# Redesigning a minibinder against a Streptomycetaceae peptidoglycan-binding protein

Target, the peptidoglycan-binding protein: MNVSKRLAATALTAALLGGGAALAPPAQAGVSWAAAPAASPQAVKCKHLSGVGYYCGYYKGTATKASGSSGSAVKEIQALLRYHWKTTPGKKLAVDGKFGSKTKAAVKSFQTQINKNQHPSPKLKVDGIVGAHTWWWLRY

Starting minibinder, 84 residues: MEELAKELIKFLSEAGPDSDPEELAKKVDKMVKKIKKLPKKLSKKELETIAFYLVKGAAKEADFDPKIADRLWALAIEIAEMAQ

In silico complex, binder last:
């Protein structure tokens, strides 16, 4: 158990170089951004907090959430998957605060993608449960 | 001002798996409360550094006491929002 704490901290540092930088805003978005995003206020909720990671405004903690959970923590999970990571099926999630089968599938897909692309040590369990390690990656 | 930030960072960097999680949480909470009450605000960089080490502390506690990790995360986001 003690070794996994140090390895998790190391994965944090390495993962800062990954991923999302390749998703530069579409340069040709002059029309699309005026029409569609104005109808979805959730699109502006996730912000990057230097030193910490992404925060979508719903929940600051890391309580374990799973199928059957509800509330602000579930909204945070859904918003991070939908607006920050934008993975399939995560990018299609409703941010409704209800941890159902669609949210579980999106979490499992996210855990799989993190294991493949970020090589965390230890690997995330692909169980569709958002515990402390999955929370950390959701906010990365 | 920066002395308190350095003390918190040093404390968090030295916390290990053998540390008492309740003692860790109490010391961190007390130090964060002191930071919030300072008459002169810490710089953006100091706040970001504190938040970074709170997240590292939360990662260390995640497998030992998830309630402590939860608490440290919430404090980290609060401190990081002060830097905005």
């Amino acid at each position: 158990m003690n070794v996994s704490k140090r390895l998790a901290a190391t994965a944090l540092t390495a993962a800062l170089l990954g991923g999302g930088a390749a998703l530069a805003p579409p340069a040709q978005a002059g029309v699309s951004w005026a029409a569609a995003p104005a109808a979805s206020p959730q699109a502006v909720k996730c912000k990057h907090l230097s030193g910490v990671g992404y925060y979508c405004g719903y929940y600051k903690g890391t309580a374990t959430k799973a199928s059957g959970s509800s509330g602000s923590a579930v909204k945070e999970i859904q918003a991070l998957l939908r607006y920050h990571w934008k993975t399939t099926p995560g990018k299609k999630l409703a941010v409704d605060g209800k941890f159902g089968s669609k949210t579980k599938a999106a979490v499992k897909s996210f855990q799989t993608q993190i294991n493949k692309n970020q090589h965390p040590s230890p690997k995330l369990k692909v169980d569709g449960i958002v515990g402390a390690h999955t929370w950390w990656w959701l906010r990365y | 001002m920066e002395e308190l930030a350095k003390e918190l960072i040093k404390f968090l960097s030295e916390a290990g798996p053998d540390s008492d999680p309740e003692e860790l949480a109490k010391k961190v909470d007390k130090m964060v409360k002191k930071i919030k009450k300072l008459p002169k605000k810490l710089s953006k960089k100091e706040l970001e550094t504190i938040a970074f080490y709170l997240v590292k502390g939360a990662a260390k506690e995640a497998d030992f006491d998830p309630k402590i990790a939860d608490r440290l995360w919430a404090l980290a986001i609060e401190i990081a929002e002060m830097a905005q």

The binder's helices 3 and 4 lay across the target's Leu49 to Tyr55 stretch, its Tyr59 to Ala63 loop, and its helical residues His133, Trp136 and Arg139. Every structure and outcome here came from computation, with nothing measured in an assay. Each step was built on and compared with the working design, meaning the best so far.

## Helix 3 and neighboring helix 4 contacts

F52I+D63V+F64M is worth a look, because it was predicted to impair binding severely. Ile52 still met target Gly51, but valine could not keep Asp63's hydrogen bond to target His133, and Met64 lost Phe64's contacts with the target's N-terminus. Either loss may have mattered.

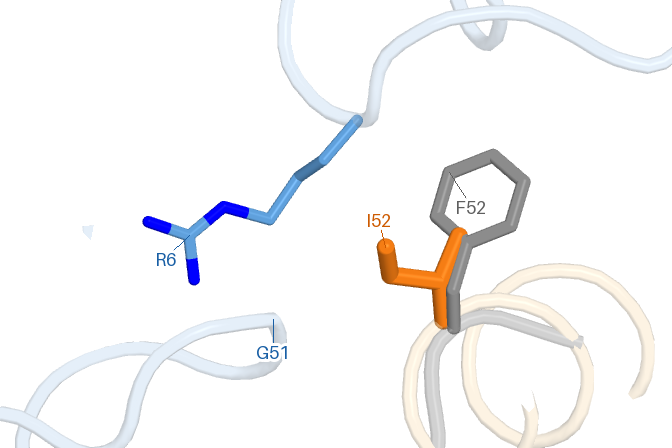
F52I near target Arg6 and Gly51, with the old side chain gray, the new one orange and the target blue. The close-ups each come from a single predicted structure, whose polar contacts are dashed; the discussion ignores those that don't recur across predictions.

The computed binding call for D18N+E48L+E78L was a large loss. Leu48 only grazed target Ser50, where Glu48 had rested, and Asn18 stayed off the interface. Leu78 leaned on target Lys60 but offered no charge to complement it, and the binder repositioned.

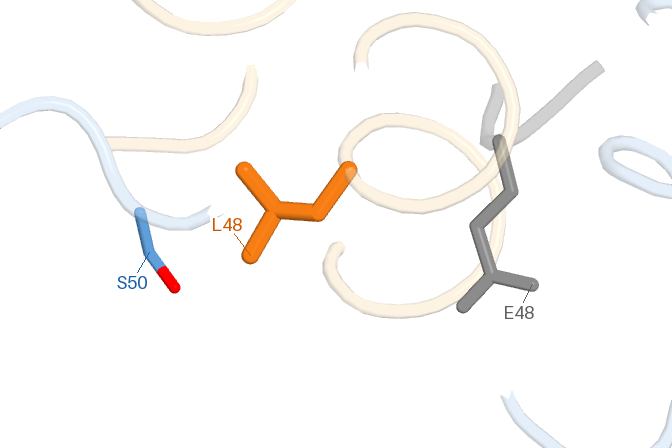
E48L beside target Ser50.

In simulations, the A62M variant was predicted to bind about as favorably as the working design. The longer side chain made fuller contact with target Ala132 and His133, perhaps offset by binder Asp70 losing its hydrogen bond to target Tyr59. The replacement was not kept.

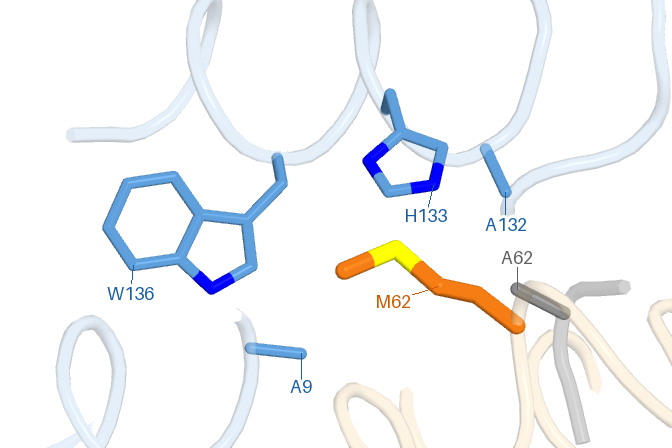
A62M near target Ala132, His133 and Trp136.

A59Y+A69M+I77Y+A80T sharply impaired predicted binding. Binder Tyr59 and Tyr77 gained hydrogen bonds to target His133 and Arg139 respectively, and Met69 reached target Ala132. However, Thr80 lost target Val52, and binder Ala74 lost its backbone hydrogen bond with target Lys60. The added bulk may have unseated helix 4.

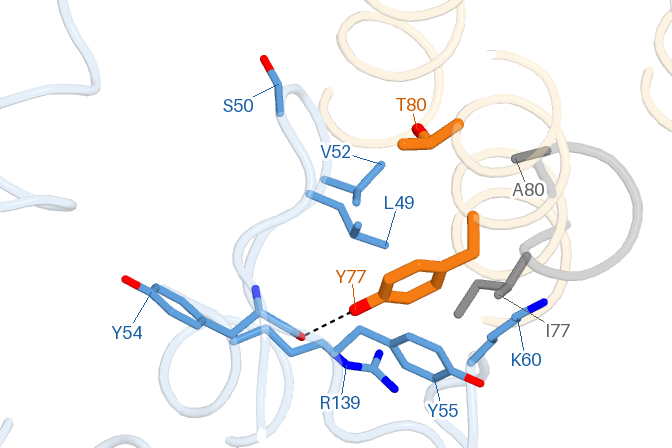
I77Y and A80T among target Leu49, Val52, Tyr55, Lys60 and Arg139.

The predicted call for A58S was essentially no change. Neither side chain engaged the target. Binder Trp73 and Ala80 slipped off target Val52 at no apparent cost, and the starting sequence remained the working design.

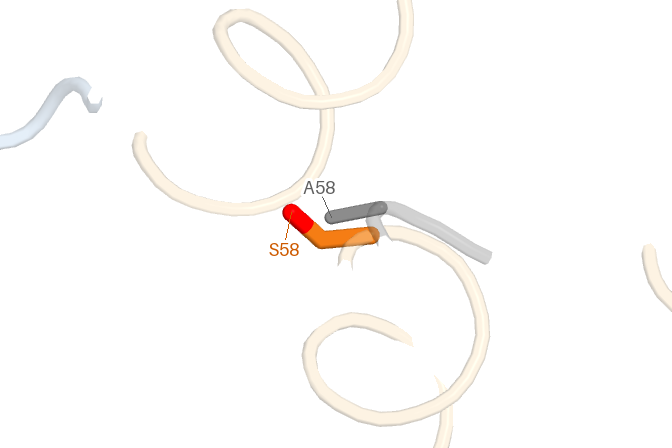
A58S, with no target residue close enough to draw.

Modelled with the target, K60R+E61D+F64W+A76V was expected to bind far less favorably. Of the original residues, only Phe64 had made substantial contact, at the target's N-terminus. The variant could not be placed reliably, so no new contacts were available to explain the result.

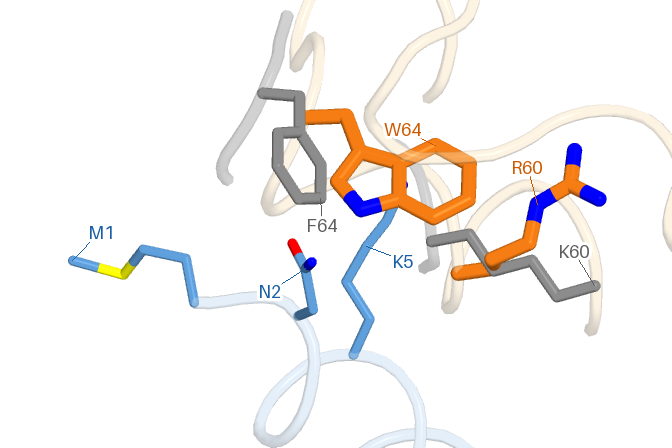
K60R and F64W overlaid on the earlier pose, near target Met1, Asn2 and Lys5.

V55R+A74N+E81D deserves a look, because it was predicted to weaken binding greatly. Binder Val55 had rested on target Val52, Ala74 had sat against target Lys60, and Glu81 had formed salt bridges with target Lys47 and Lys60. Again no dependable complex emerged, so crowding by arginine and asparagine, or aspartate's shorter reach, are only possibilities.

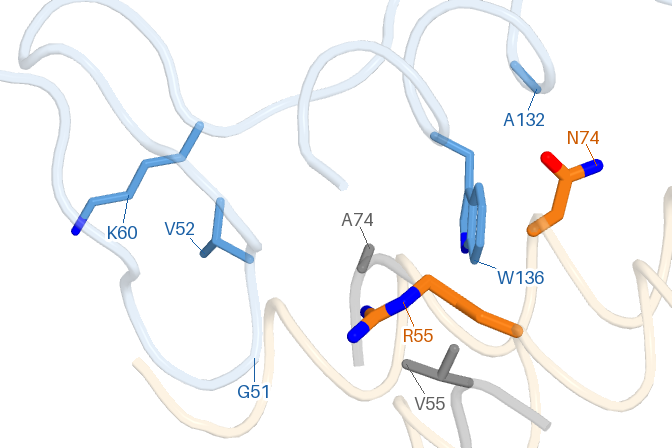
V55R and A74N near target Val52, Lys60 and Trp136.

## Around the target's Thr62 and Trp136

The computed call for F52Y+K56Q+A62M+D70S was a gain, and all four replacements entered the working design. Tyr52 stayed against target Gly51, Gln56 brushed target Leu23, and Met62 settled on target Ala132 and His133. Ser70 gave up much of Asp70's network but kept a hydrogen bond to the backbone of target Thr62. A small neutral hydroxyl may be cheaper to bury there than a carboxylate. Still, A62M alone had been neutral and the others were never isolated, so none earns individual credit.

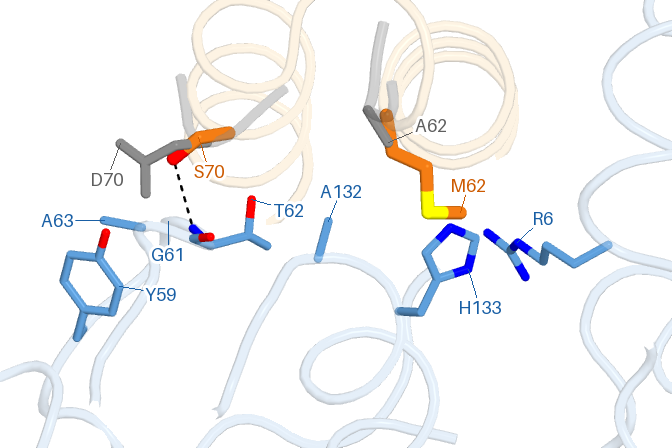
D70S and A62M near target Tyr59, Thr62, Ala132 and His133.

In simulations, E48D+A51Q+A59F+E81F was predicted to bind far less favorably than the new working design. Gln51 gained a hydrogen bond to the backbone of target Ser50, and Phe59 reached target Trp136. But the shorter Asp48 lost target Ser50, and Phe81 traded the salt bridge with target Lys60 for nonpolar contact. Binder Tyr52 and Val55 also came away, suggesting that helix 3 had been displaced.

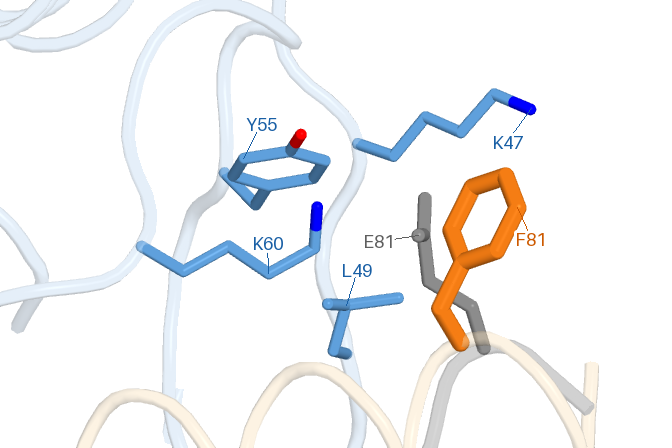
E81F among target Lys47, Leu49, Tyr55 and Lys60.

W73D is worth examining, because it impaired predicted binding. The tryptophan on helix 4 had spanned target Val52, Thr62, Trp136 and Arg139, whereas aspartate reached only the threonine. As a lone replacement, it gave the clearest evidence that this patch favors a broad, largely nonpolar side chain over a small charged one.

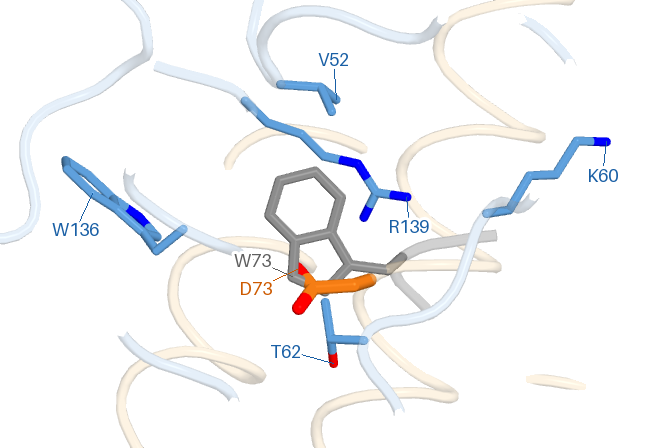
W73D facing target Val52, Thr62, Trp136 and Arg139.

## The scaffold and the interface rim

The predicted call for F11L was a gain, and it was carried forward. Neither residue at this helix 1 position held on to the target, so direct contacts did not explain it. The binder sat differently, possibly because the smaller leucine altered its internal packing.

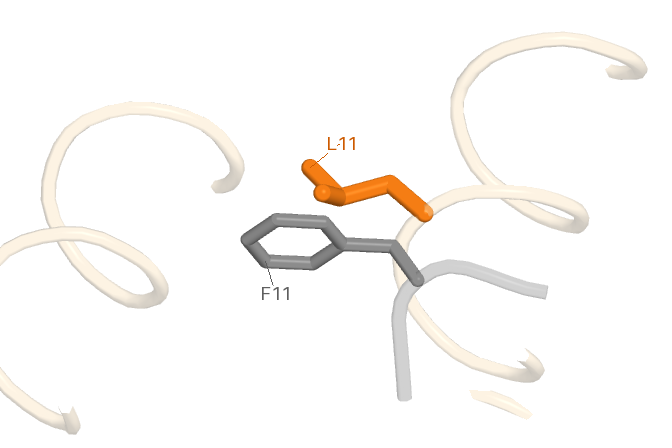
F11L, with no target residue within drawing range.

In the modelled complex, G16A+P17L+E61Q+E81P was expected to bind less favorably. Loop positions 16 and 17 had little contact to lose, but Gln61 dropped a salt bridge that Glu61 had been making with target Arg6. Pro81 lost both target Tyr55 and the bridge to target Lys60. Lacking a backbone NH, proline may also have frayed helix 4.

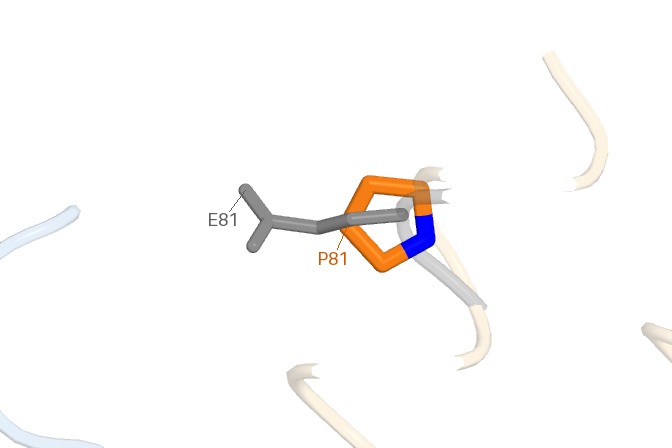
E81P, with no target residue near enough to show.

M1P+M31Y+P39M was predicted to impair binding. These positions, in loops and helix 2, were off the interface before and after. The binder moved and its Glu78 lost contact with target Lys60, which suggests an indirect effect through the fold.

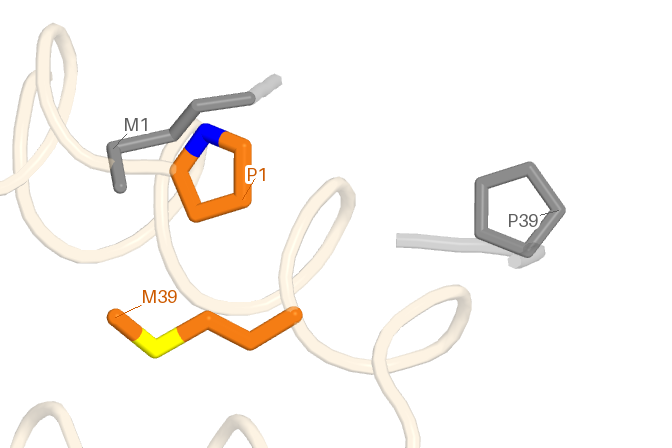
M1P and P39M, with no target residue in range.

The computed call for L75F was about even, and it was not retained. Although on helix 4, neither leucine nor phenylalanine engaged the target. Binder Glu81 regained its salt bridge to target Lys47 without evident benefit.

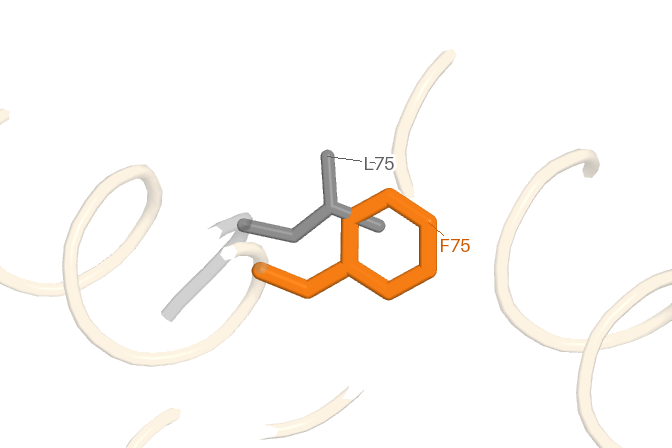
L75F, with no target residue close enough to appear.

In simulations, V32K+A59H+E78D was predicted to bind less favorably. His59 only skimmed target Trp136, as alanine had, while Asp78 turned a packing contact with target Lys60 into a salt bridge. Position 32 remained off the interface, where lysine might have disturbed helix 2. The contacts alone did not account for the loss.

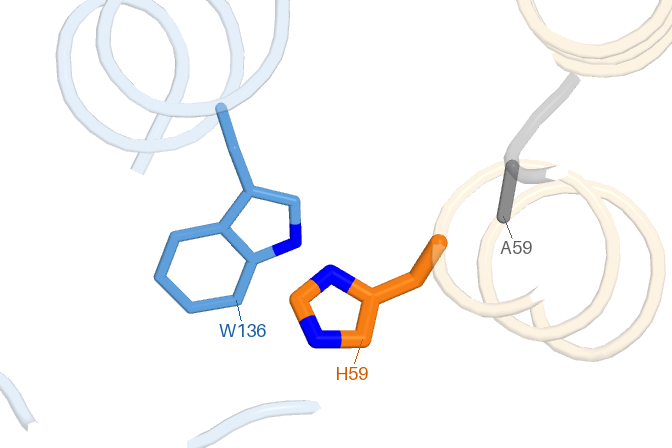
A59H beside target Trp136.

I50V+D65H+R71V merits a look, because it improved predicted binding, and all three joined the working design. They sat in helix 3, the connecting loop and helix 4, with no lasting target contact before or after. Trimming side chains and removing charges may have adjusted how the helices were presented, though the contacts offered no direct explanation.

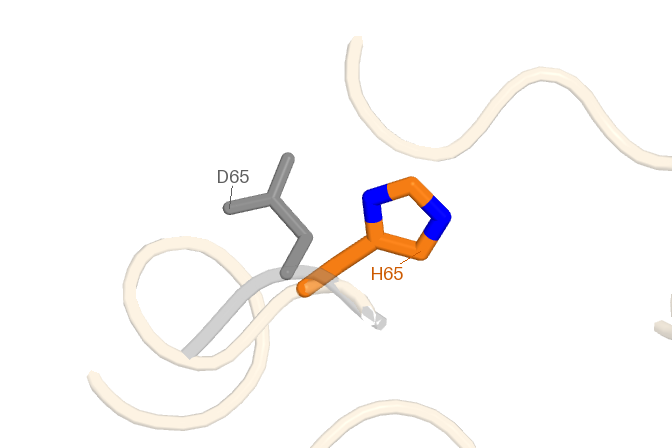
D65H, with no target residue near enough to draw.

The predicted call for M31Y+A59H+E78D was a loss. Position 31 stayed away from the target, His59 grazed target Trp136, and Asp78 again bridged to target Lys60. Meanwhile binder Met62 lost a contact it had acquired with target Trp136, so the histidine may have intruded on that patch.

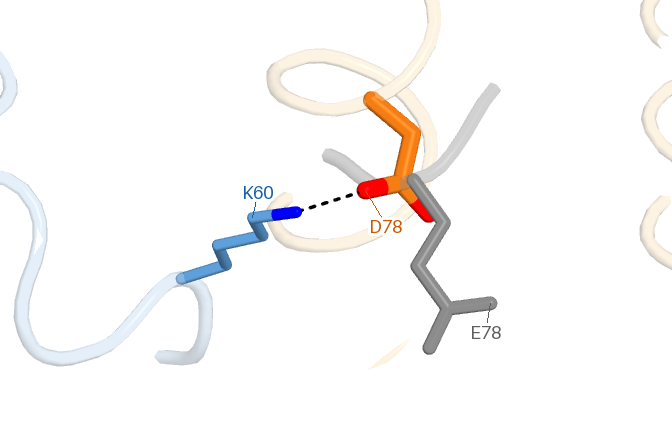
E78D beside target Lys60.

Modelled with the target, E48R+Y52H+D63N+Q84E was predicted to bind far less favorably. All four positions kept their partners (target Ser50, Gly51, His133 and Leu49, respectively), and His52 added a hydrogen bond to the glycine's backbone. The binder moved and its Met62 left target Trp136. Altered charge may have contributed, but such modest contact changes did not explain so large a drop.

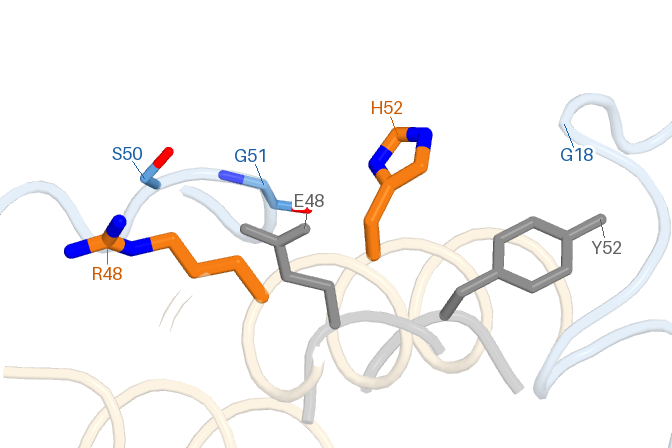
Y52H and E48R near target Ser50 and Gly51.

## What this target wants from a binder

The best design carried F11L+I50V+F52Y+K56Q+A62M+D65H+D70S+R71V. It was predicted to bind far better than the start, with a confidently modelled interface.

Its sequence: MEELAKELIKLLSEAGPDSDPEELAKKVDKMVKKIKKLPKKLSKKELETVAYYLVQGAAKEMDFHPKIASVLWALAIEIAEMAQ

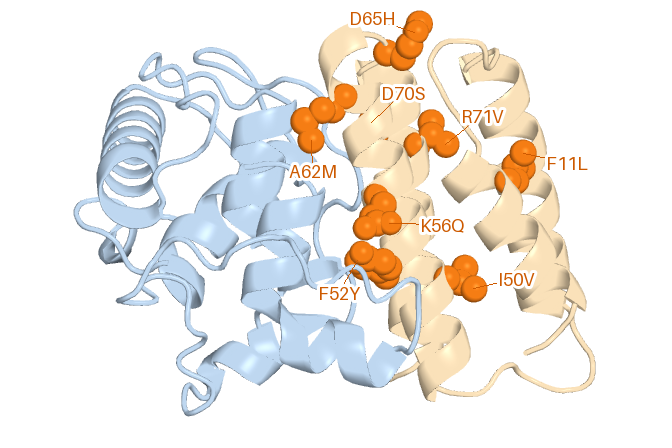
The final complex, with the target pale blue, the binder pale orange and the changed side chains as orange spheres.

On binder helix 4, the predictions favored a large aromatic at position 73, reaching from target Val52 to target Trp136 and Arg139. Small Ser70 and Ala74 hydrogen-bonded to the backbone of the target's loop. Nonpolar Ile77 and long, acidic Glu78 and Glu81 surrounded target Lys60, while Ala80 and Gln84 covered target Leu49.

On helix 3, the favored arrangement put Glu48, aromatic Tyr52 and compact Val55 along target Ser50 to Val52. Flexible, nonpolar Met62 lay against the target's helix, and Asp63 hydrogen-bonded to target His133.

The predictions argued most directly against aspartate at binder position 73. Every step that enlarged binder Ala59 or replaced its Glu48, Asp63, Phe64, Glu78 or Glu81 also lost ground, though always alongside other replacements. Extra hydrogen bonds and salt bridges did not guarantee a predicted gain, while changes outside the interface could move the outcome either way.